User: How does a nanobody grip a surface where aromatic rings, acidic side chains and exposed backbone lie side by side? The target is an SH3b domain-containing protein from Moraxellaceae.

Target sequence: MKIKPLLAPTLTAIGLSMALAMPTTAFAQTCKVTDPTGTPLNARATPNGKVIGQVKNGTTVYVSEYDYDDKGRPWVLVFHARTDRYIGWVFREFISCY

Starting nanobody: QLQLVESGGGLVQAGGSMRLSCAASGFTNIYSMGWHRQAPGKQRELVAKIMRGRTGYDDSVKGRFTISRDNTKNTVYLQMNSLKVEDTAVYYCAASLFIDDVYNQYWGQGTQVTVSS

Computed backbone of the complex, before any changes:
Amino acid sequence: MKIKPLLAPTLTAIGLSMALAMPTTAFAQTCKVTDPTGTPLNARATPNGKVIGQVKNGTTVYVSEYDYDDKGRPWVLVFHARTDRYIGWVFREFISCY
Amino acid sequence: QLQLVESGGGLVQAGGSMRLSCAASGFTNIYSMGWHRQAPGKQRELVAKIMRGRTGYDDSVKGRFTISRDNTKNTVYLQMNSLKVEDTAVYYCAASLFIDDVYNQYWGQGTQVTVSS
């Protein structure tokens, strides 16, 4: 099963109670790192690959790519939303998008 | 048929500039485009990404490289300034889109960039 984008922006745009018909597909969705342990989240060069850095819990990021690792777990490639700096691949489950 | 074709690579002296182009044909509603590079003996690495409302860069190129897109030609560019020998690599264009909510990514064949000291 291929990863579905959790950025189902047409559904999100329709479900908003603000009565604005702005399509969220026009912009990369803004998300936050929400690791339940509160520790920094490993960022990796490839899905479940070599660790290349860490990102603090609560950091605002945006998603540029989606993929799965060998075990079928979903990953996302993220950039720092304020600085546009490349971060790396992180577990999709530790990213909350709104 | 979906196709990405890179051009503009070649030999350049350190400190010089070069502009890569990537023409996308057959694509509709592109989510993101970008450049990756692979130096000899190394893994392919992200260089720059562009999508609606955002551009992003690897730290090693930020301030020297600029990604841009001409939507009328469905073409993405990578302007590379202040080139270093370490920038020597095959540069690959990539494009992604959602087809029926499924993420898909496509790659070009690559173009060689060689920076001489």
């Amino acid at each position: 099963m291929k990863i579905k984008p959790l950025l189902a922006p047409t559904l999100t745009a329709i479900g908003l109670s603000m009565a604005l018909a702005m399509p969220t597909t026009a912009f990369a969705q803004t998300c936050k790192v929400t690791d339940p342990t509160g520790t920094p989240l490993n960022a990796r060069a490839t899905p479940n690959g070599k660790v290349i850095g860490q990102v603090k819990n609560g950091t605002t990021v945006y998603v540029s790519e989606y993929d799965y690792d060998d075990k079928g777990r979903p990953w996302v490639l993220v950039f720092h939303a304020r600085t546009d700096r490349y971060i790396g691949w992180v577990f999709r489950e530790f990213i909350s998008c709104y | 048929q979906l196709q990405l074709v890179e051009s503009g690579g070649g030999l350049v002296q350190a400190g010089g500039s070069m502009r890569l182009s990537c023409a996308a044909s057959g694509f509709t509603n592109i989510y993101s485009m970008g450049w990756h590079r692979q130096a000899p003996g190394k893994q392919r690495e992200l260089v720059a990404k562009i999508m609606r409302g955002r551009t992003g860069y690897d730290d090693s190129v930020k301030g020297r490289f600029t990604i841009s897109r001409d939507n009328t030609k469905n073409t993405v560019y990578l302007q590379m300034n202040s080139l270093k020998v370490e920038d020597t690599a095959v540069y690959y264009c990539a494009a992604s889109l959602f087809i029926d909510d499924v993420y898909n990514q496509y790659w070009g064949q690559g173009t060689q960039v060689t920076v001489s000291s």

Model: It has to cover the rings while finding partners for the polar groups it takes out of water. At the start, the binder's CDR loops and part of its framework meet a target strand running from Y62 to Y66, along with nearby loops. All structures here are predicted, and the verdicts on binding are computed from them, not measured.

Each step makes one or more swaps in the template, the best binder so far, and is judged against it. Numbering is sequential along each chain, not by an antibody scheme.

User: True or false: G53Y with Y103L would boost the binder's predicted affinity.

Model: False; predicted affinity goes down. In the template, Y103 of CDR3 lies against target E65 and Y66, while G53 of CDR2 only grazes target F27. The variant has no reliable placement. Losing the ring at 103 may hurt, but so may the added bulk at 53.

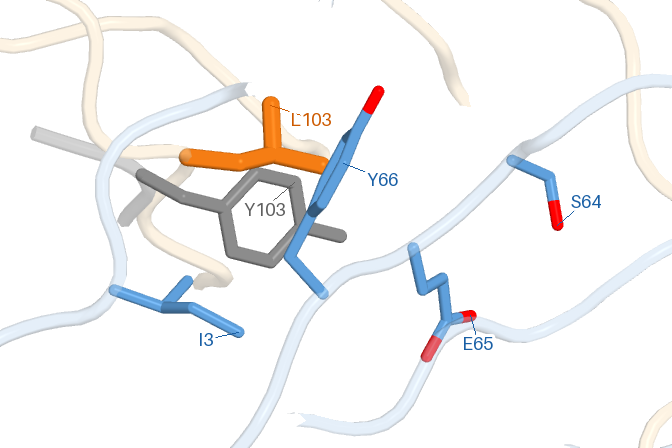
Y103L laid onto the template's pose near target E65 and Y66, with the old side chain gray, the new one orange and target residues blue. Throughout, dashed lines are the polar contacts of just the one model drawn; only those that persist from model to model count as bonds in the text.

User: What happens to modelled binding if we go with Y103E and N104W?

Model: It gets weaker in the prediction, with no clear docking arrangement. Glutamate at 103 removes the ring and could repel target E65. Its CDR3 neighbour N104 has no lasting target contact, and the tryptophan's share of the loss is unknown.

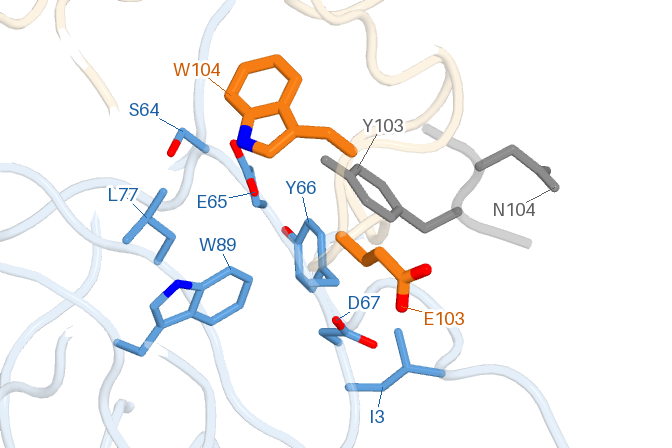
Y103E and N104W laid onto the template's pose near target E65, Y66 and D67.

User: Is the D58S variant expected to enhance binding?

Model: Yes, it enhances predicted binding, and D58S joins the template. Both residues at this CDR2 position merely brush target Y86. The binder shifts, and its Y57 loses a backbone hydrogen bond to target D84. Shedding a negative charge near an acidic surface may help, but the contacts do not explain the gain.

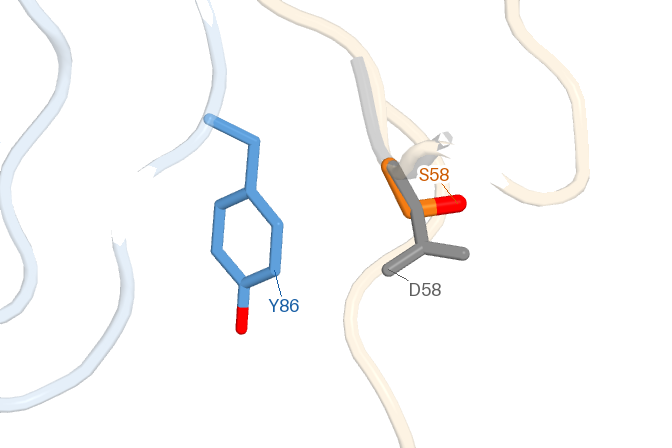
D58S beside target Y86, with the old binder laid onto the new pose.

User: Tell me what N29I with R54Q does to computed affinity.

Model: Lowers it sharply, and the modelled placement becomes uncertain. N29 in CDR1 hardly reaches target A21 and M22. R54 in CDR2 rests on target Y62 and A81, hydrogen-bonds to the A81 backbone and forms a salt bridge with D84. Neutral glutamine cannot keep that bridge, making R54Q the likelier cause, though it is not isolated.

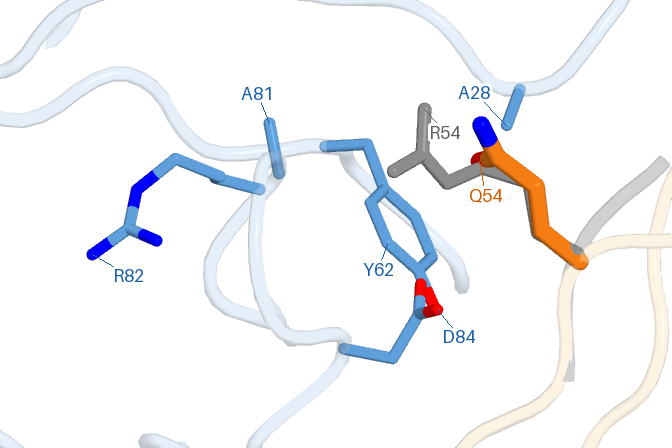
R54Q laid onto the template's pose near target Y62, A81 and D84.

User: True or false: Y31V would boost predicted affinity.

Model: False; predicted affinity falls steeply. Y31 in CDR1 covers target A28 and hydrogen-bonds to the backbone of target Q29 and V63. Valine has neither the reach nor the hydroxyl, which plausibly explains why no dependable complex emerges.

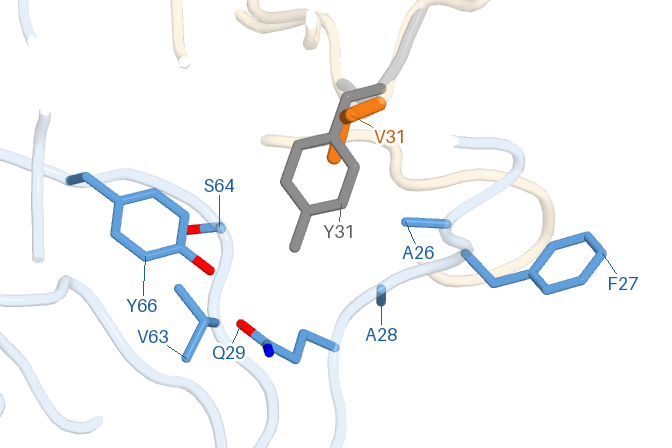
Y31V laid onto the template's pose near target A28, Q29 and V63.

User: What happens to modelled binding with M51I?

Model: Modelled binding gets weaker. M51 in CDR2 nestles against target A28, Y62, V63 and S64, whereas the variant cannot be placed with confidence. Isoleucine is also hydrophobic, but it branches near the backbone and may fit this version of the loop less easily than flexible methionine.

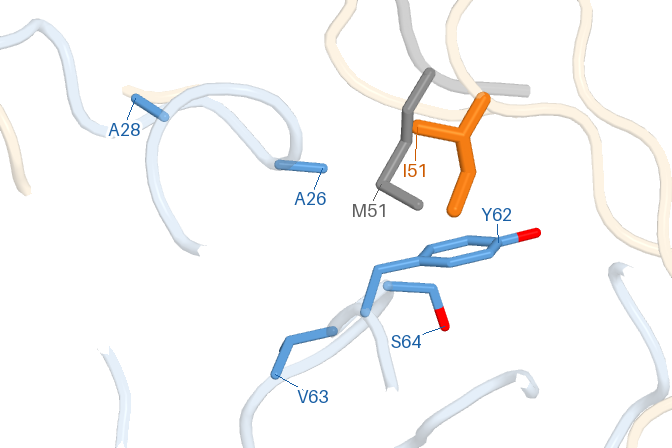
M51I with target A28, Y62, V63 and S64.

User: Does the Y106R variant enhance predicted binding?

Model: No, it greatly reduces predicted binding and leaves the docking unresolved. Y106 in CDR3 makes no consistent contact with the target, so the contacts offer no explanation.

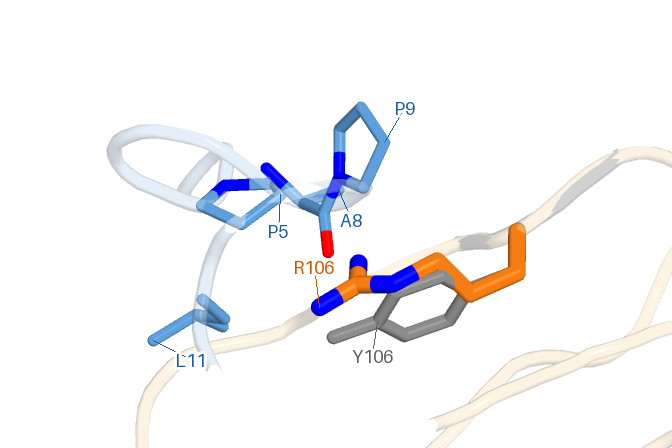
Y106R laid onto the template's pose near target P5, A8, P9 and L11.

User: Tell me what K49D does to expected affinity.

Model: Lowers it by a wide margin in the prediction. K49 in CDR2 lies along target S64, E65 and F79 and forms a salt bridge with E65. Aspartate is shorter and opposite in charge, so attraction probably turns to repulsion. No trustworthy pose remains.

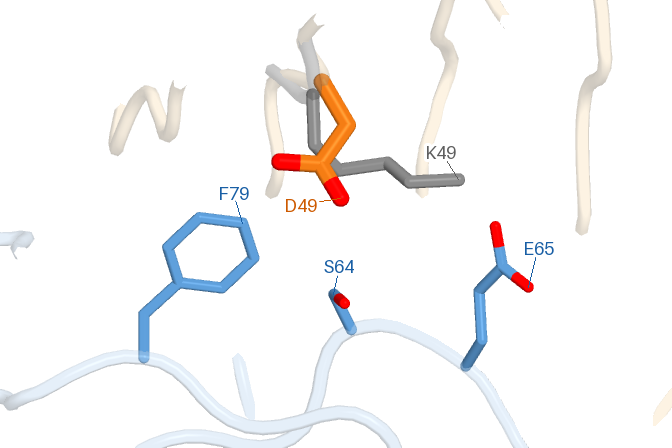
K49D laid onto the template's pose near target S64, E65 and F79.

User: True or false: M51I together with D100G would boost computed affinity.

Model: False; computed affinity drops heavily, and the binding geometry is uncertain. The methionine against target A28 and Y62 to S64 is again replaced, while D100 in CDR3 has no stable target partner. The loss exceeds that of M51I alone, perhaps because glycine loosens CDR3.

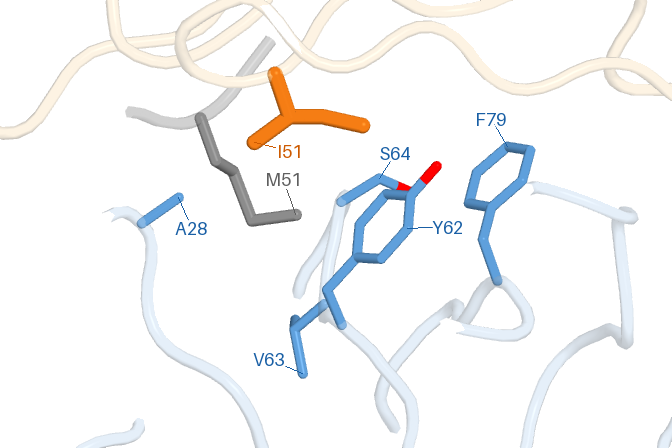
M51I with target A28, Y62, S64 and F79.

User: What happens to predicted binding if we go with G53D and T55I?

Model: It is predicted to improve, and both CDR2 swaps enter the template. Where G53 has no steady partner, D53 meets target F27 and hydrogen-bonds to the A28 backbone. Position 55 gives up its backbone hydrogen bond to target Y62, and I55 only skims Y62 and D84. The binder shifts, bringing its R52 against target T25 and A26. The wider hold on that target loop may explain the gain, but neither swap can be credited alone.

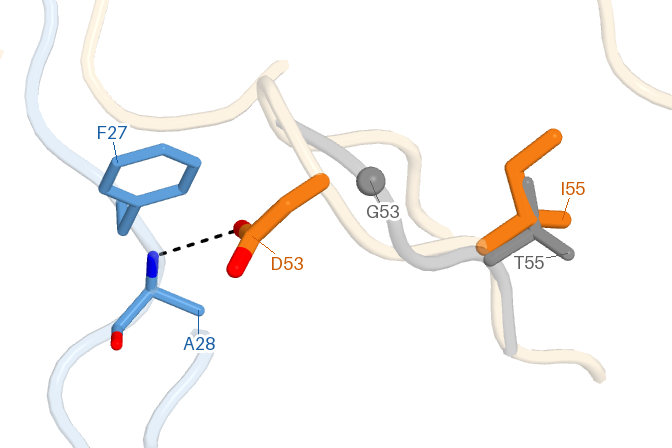
G53D and T55I with target F27 and A28.

User: Does the R54L variant enhance modelled binding?

Model: No, modelled binding is about the same, so the template keeps R54. Arginine's contacts with target Y62, A81 and D84 give way to a different pose, in which leucine sits against target A26 and S64. The new arrangement may make up for the lost salt bridge.

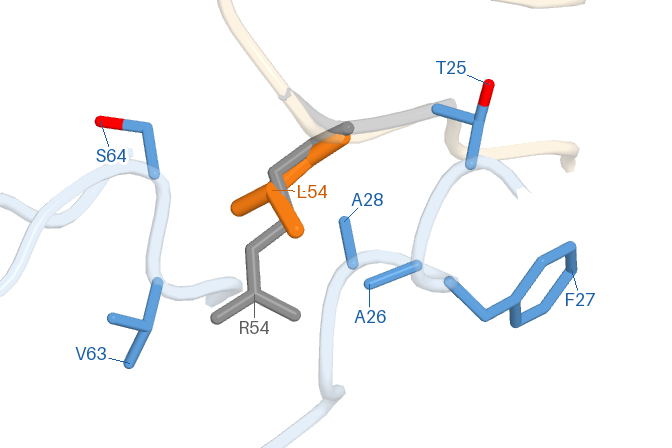
R54L near target A26 and S64, with the old binder laid onto the new pose.

User: Tell me what Y103N does to predicted affinity.

Model: Lowers it greatly, with no convincing complex predicted. Small, polar asparagine probably cannot replace the broad face that tyrosine lays on target E65 and Y66. This step shows that Y103 matters by itself.

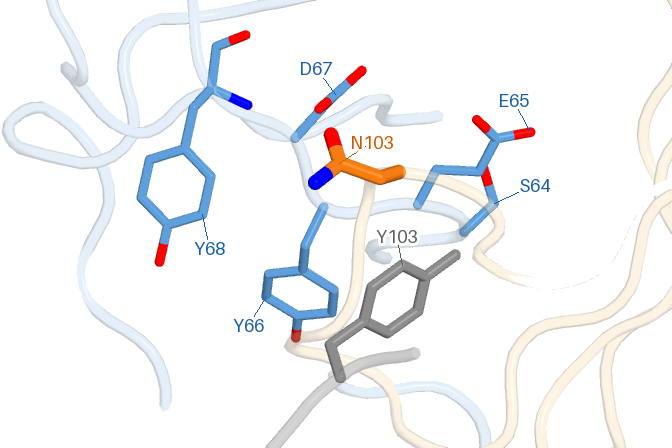
Y103N laid onto the template's pose near target E65 and Y66.

User: True or false: G56L would boost expected affinity.

Model: False; expected affinity goes far down. G56 in CDR2 lightly touches target Y62, F79 and D84. Leucine contacts target A28 and Y62, but with the binder docked differently, suggesting that the template's pose has no room for it.

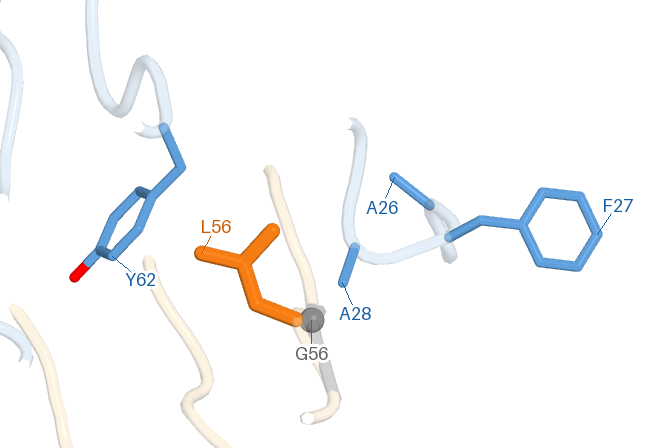
G56L near target A28 and Y62, with the old binder laid onto the new pose.

User: What happens to computed binding with S32E?

Model: Computed binding gets much weaker. S32 in CDR1 hydrogen-bonds to the backbone of target S64, whereas glutamate puts a negative charge beside target E65. Repulsion likely outweighs the contacts gained by binder Y31 with target Y66 and by binder Y57 with target Y86.

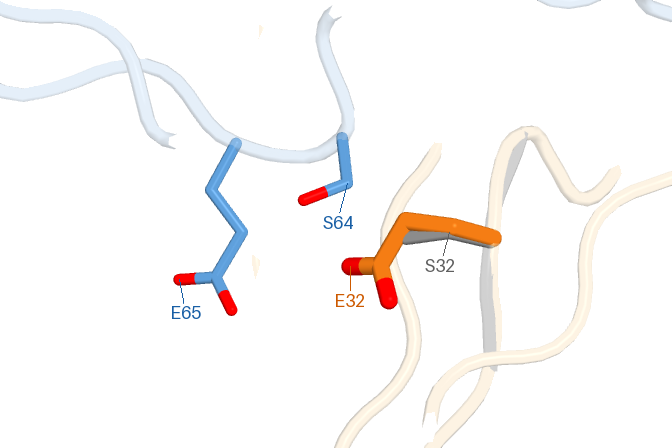
S32E near target S64 and E65, with the old binder laid onto the new pose.

User: Does M51I enhance predicted binding on the current template?

Model: Yes, it enhances predicted binding and is carried forward. I51 keeps methionine's contacts with target A28, Y62 and S64 and adds F79. Binder R52 reaches target A28, and the I55 backbone hydrogen-bonds to target Y62, although binder Y31 and K49 lose some packing along the strand. The same swap hurts without G53D and T55I, so that pair may seat the loop in a way that suits a branched side chain.

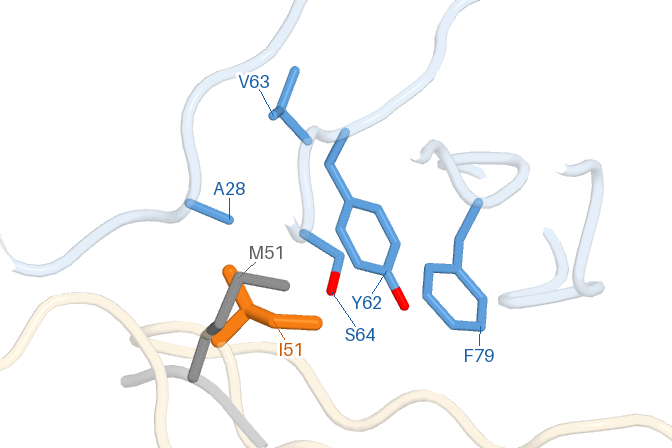
M51I with target A28, Y62, S64 and F79.

User: Tell me what R54Y with F98L does to modelled affinity.

Model: Lowers it severely, and the model finds no secure placement. Tyrosine cannot reproduce the salt bridge from R54 to target D84, and leucine at 98 removes a CDR3 ring from target Y66. Either or both could be responsible.

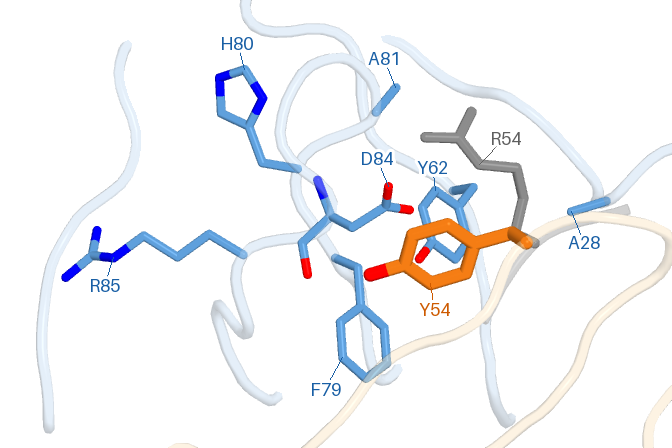
R54Y laid onto the template's pose near target Y62, A81 and D84.

User: True or false: K49G with I51L would boost predicted affinity.

Model: False; predicted affinity plunges, and the pose is in doubt. Glycine removes the salt bridge to target E65, while leucine reshapes the side chain facing target A28, Y62, S64 and F79. The result echoes K49D, though the two effects cannot be separated.

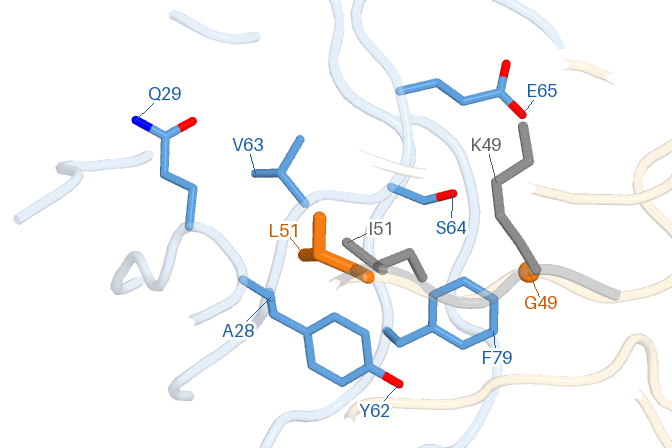
K49G and I51L laid onto the template's pose near target Y62, E65 and F79.

User: What happens to expected binding if we go with Y103D?

Model: Binding is expected to weaken. Aspartate holds neither of tyrosine's contacts with target E65 and Y66. The binder shifts: its Y31 gains target V63 and S64, its Y57 hydrogen-bonds to target Y86, and its R52 loses packing against target T25. The missing ring again seems the likely cost.

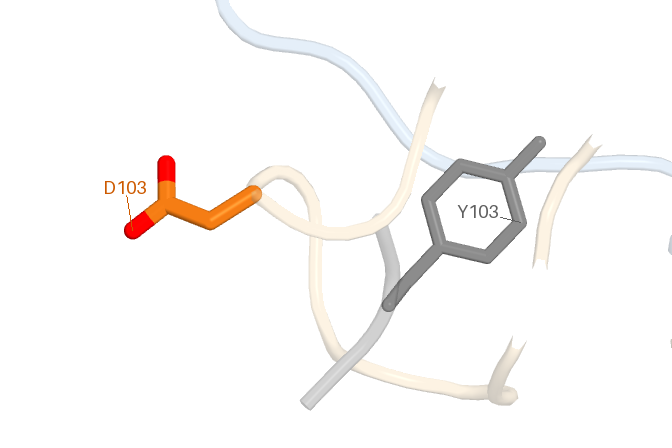
Y103D, with the old binder laid onto the new pose and no target residue near enough to draw.

User: Which design ranks highest overall?

Model: The one carrying M51I, G53D, T55I and D58S. It is predicted to bind far better than the start, with a confidently modelled interface.

Final sequence: QLQLVESGGGLVQAGGSMRLSCAASGFTNIYSMGWHRQAPGKQRELVAKIIRDRIGYSDSVKGRFTISRDNTKNTVYLQMNSLKVEDTAVYYCAASLFIDDVYNQYWGQGTQVTVSS

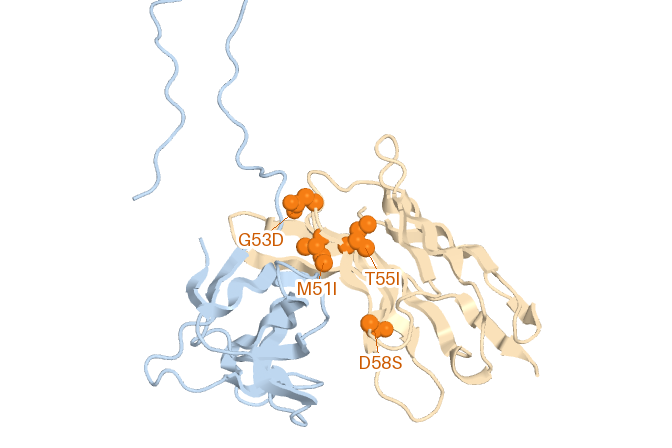
The whole final complex, with the target pale blue, the binder pale orange and side chains that differ from the start as orange spheres.

User: What does this target want from a binder?

Model: The predictions favor aromatic side chains on the binder's CDR1 and CDR3: Y31 to reach the backbone of target Q29 and V63, and Y103 to cover target E65 and Y66. Binder F98 also meets target Y66, though its contribution is not isolated.

In CDR2, they favor a positive K49 opposite target E65, a tiny residue at 56 and serine over aspartate at 58. D53 and I55 are favored as a pair, with R52 and D53 engaging the target loop from T25 to A28. Position 51 supplies hydrophobic packing, with isoleucine preferred to methionine only once that pair is present. Binder R54 bridges to target D84, although leucine does about as well in another pose.

The predictions argue against acids at binder positions 32, 49 and 103, all near target E65, and against shrinking Y31 or Y103 or adding bulk at 56. They also disfavor arginine at 106, so a position without steady target contact is not necessarily free to change.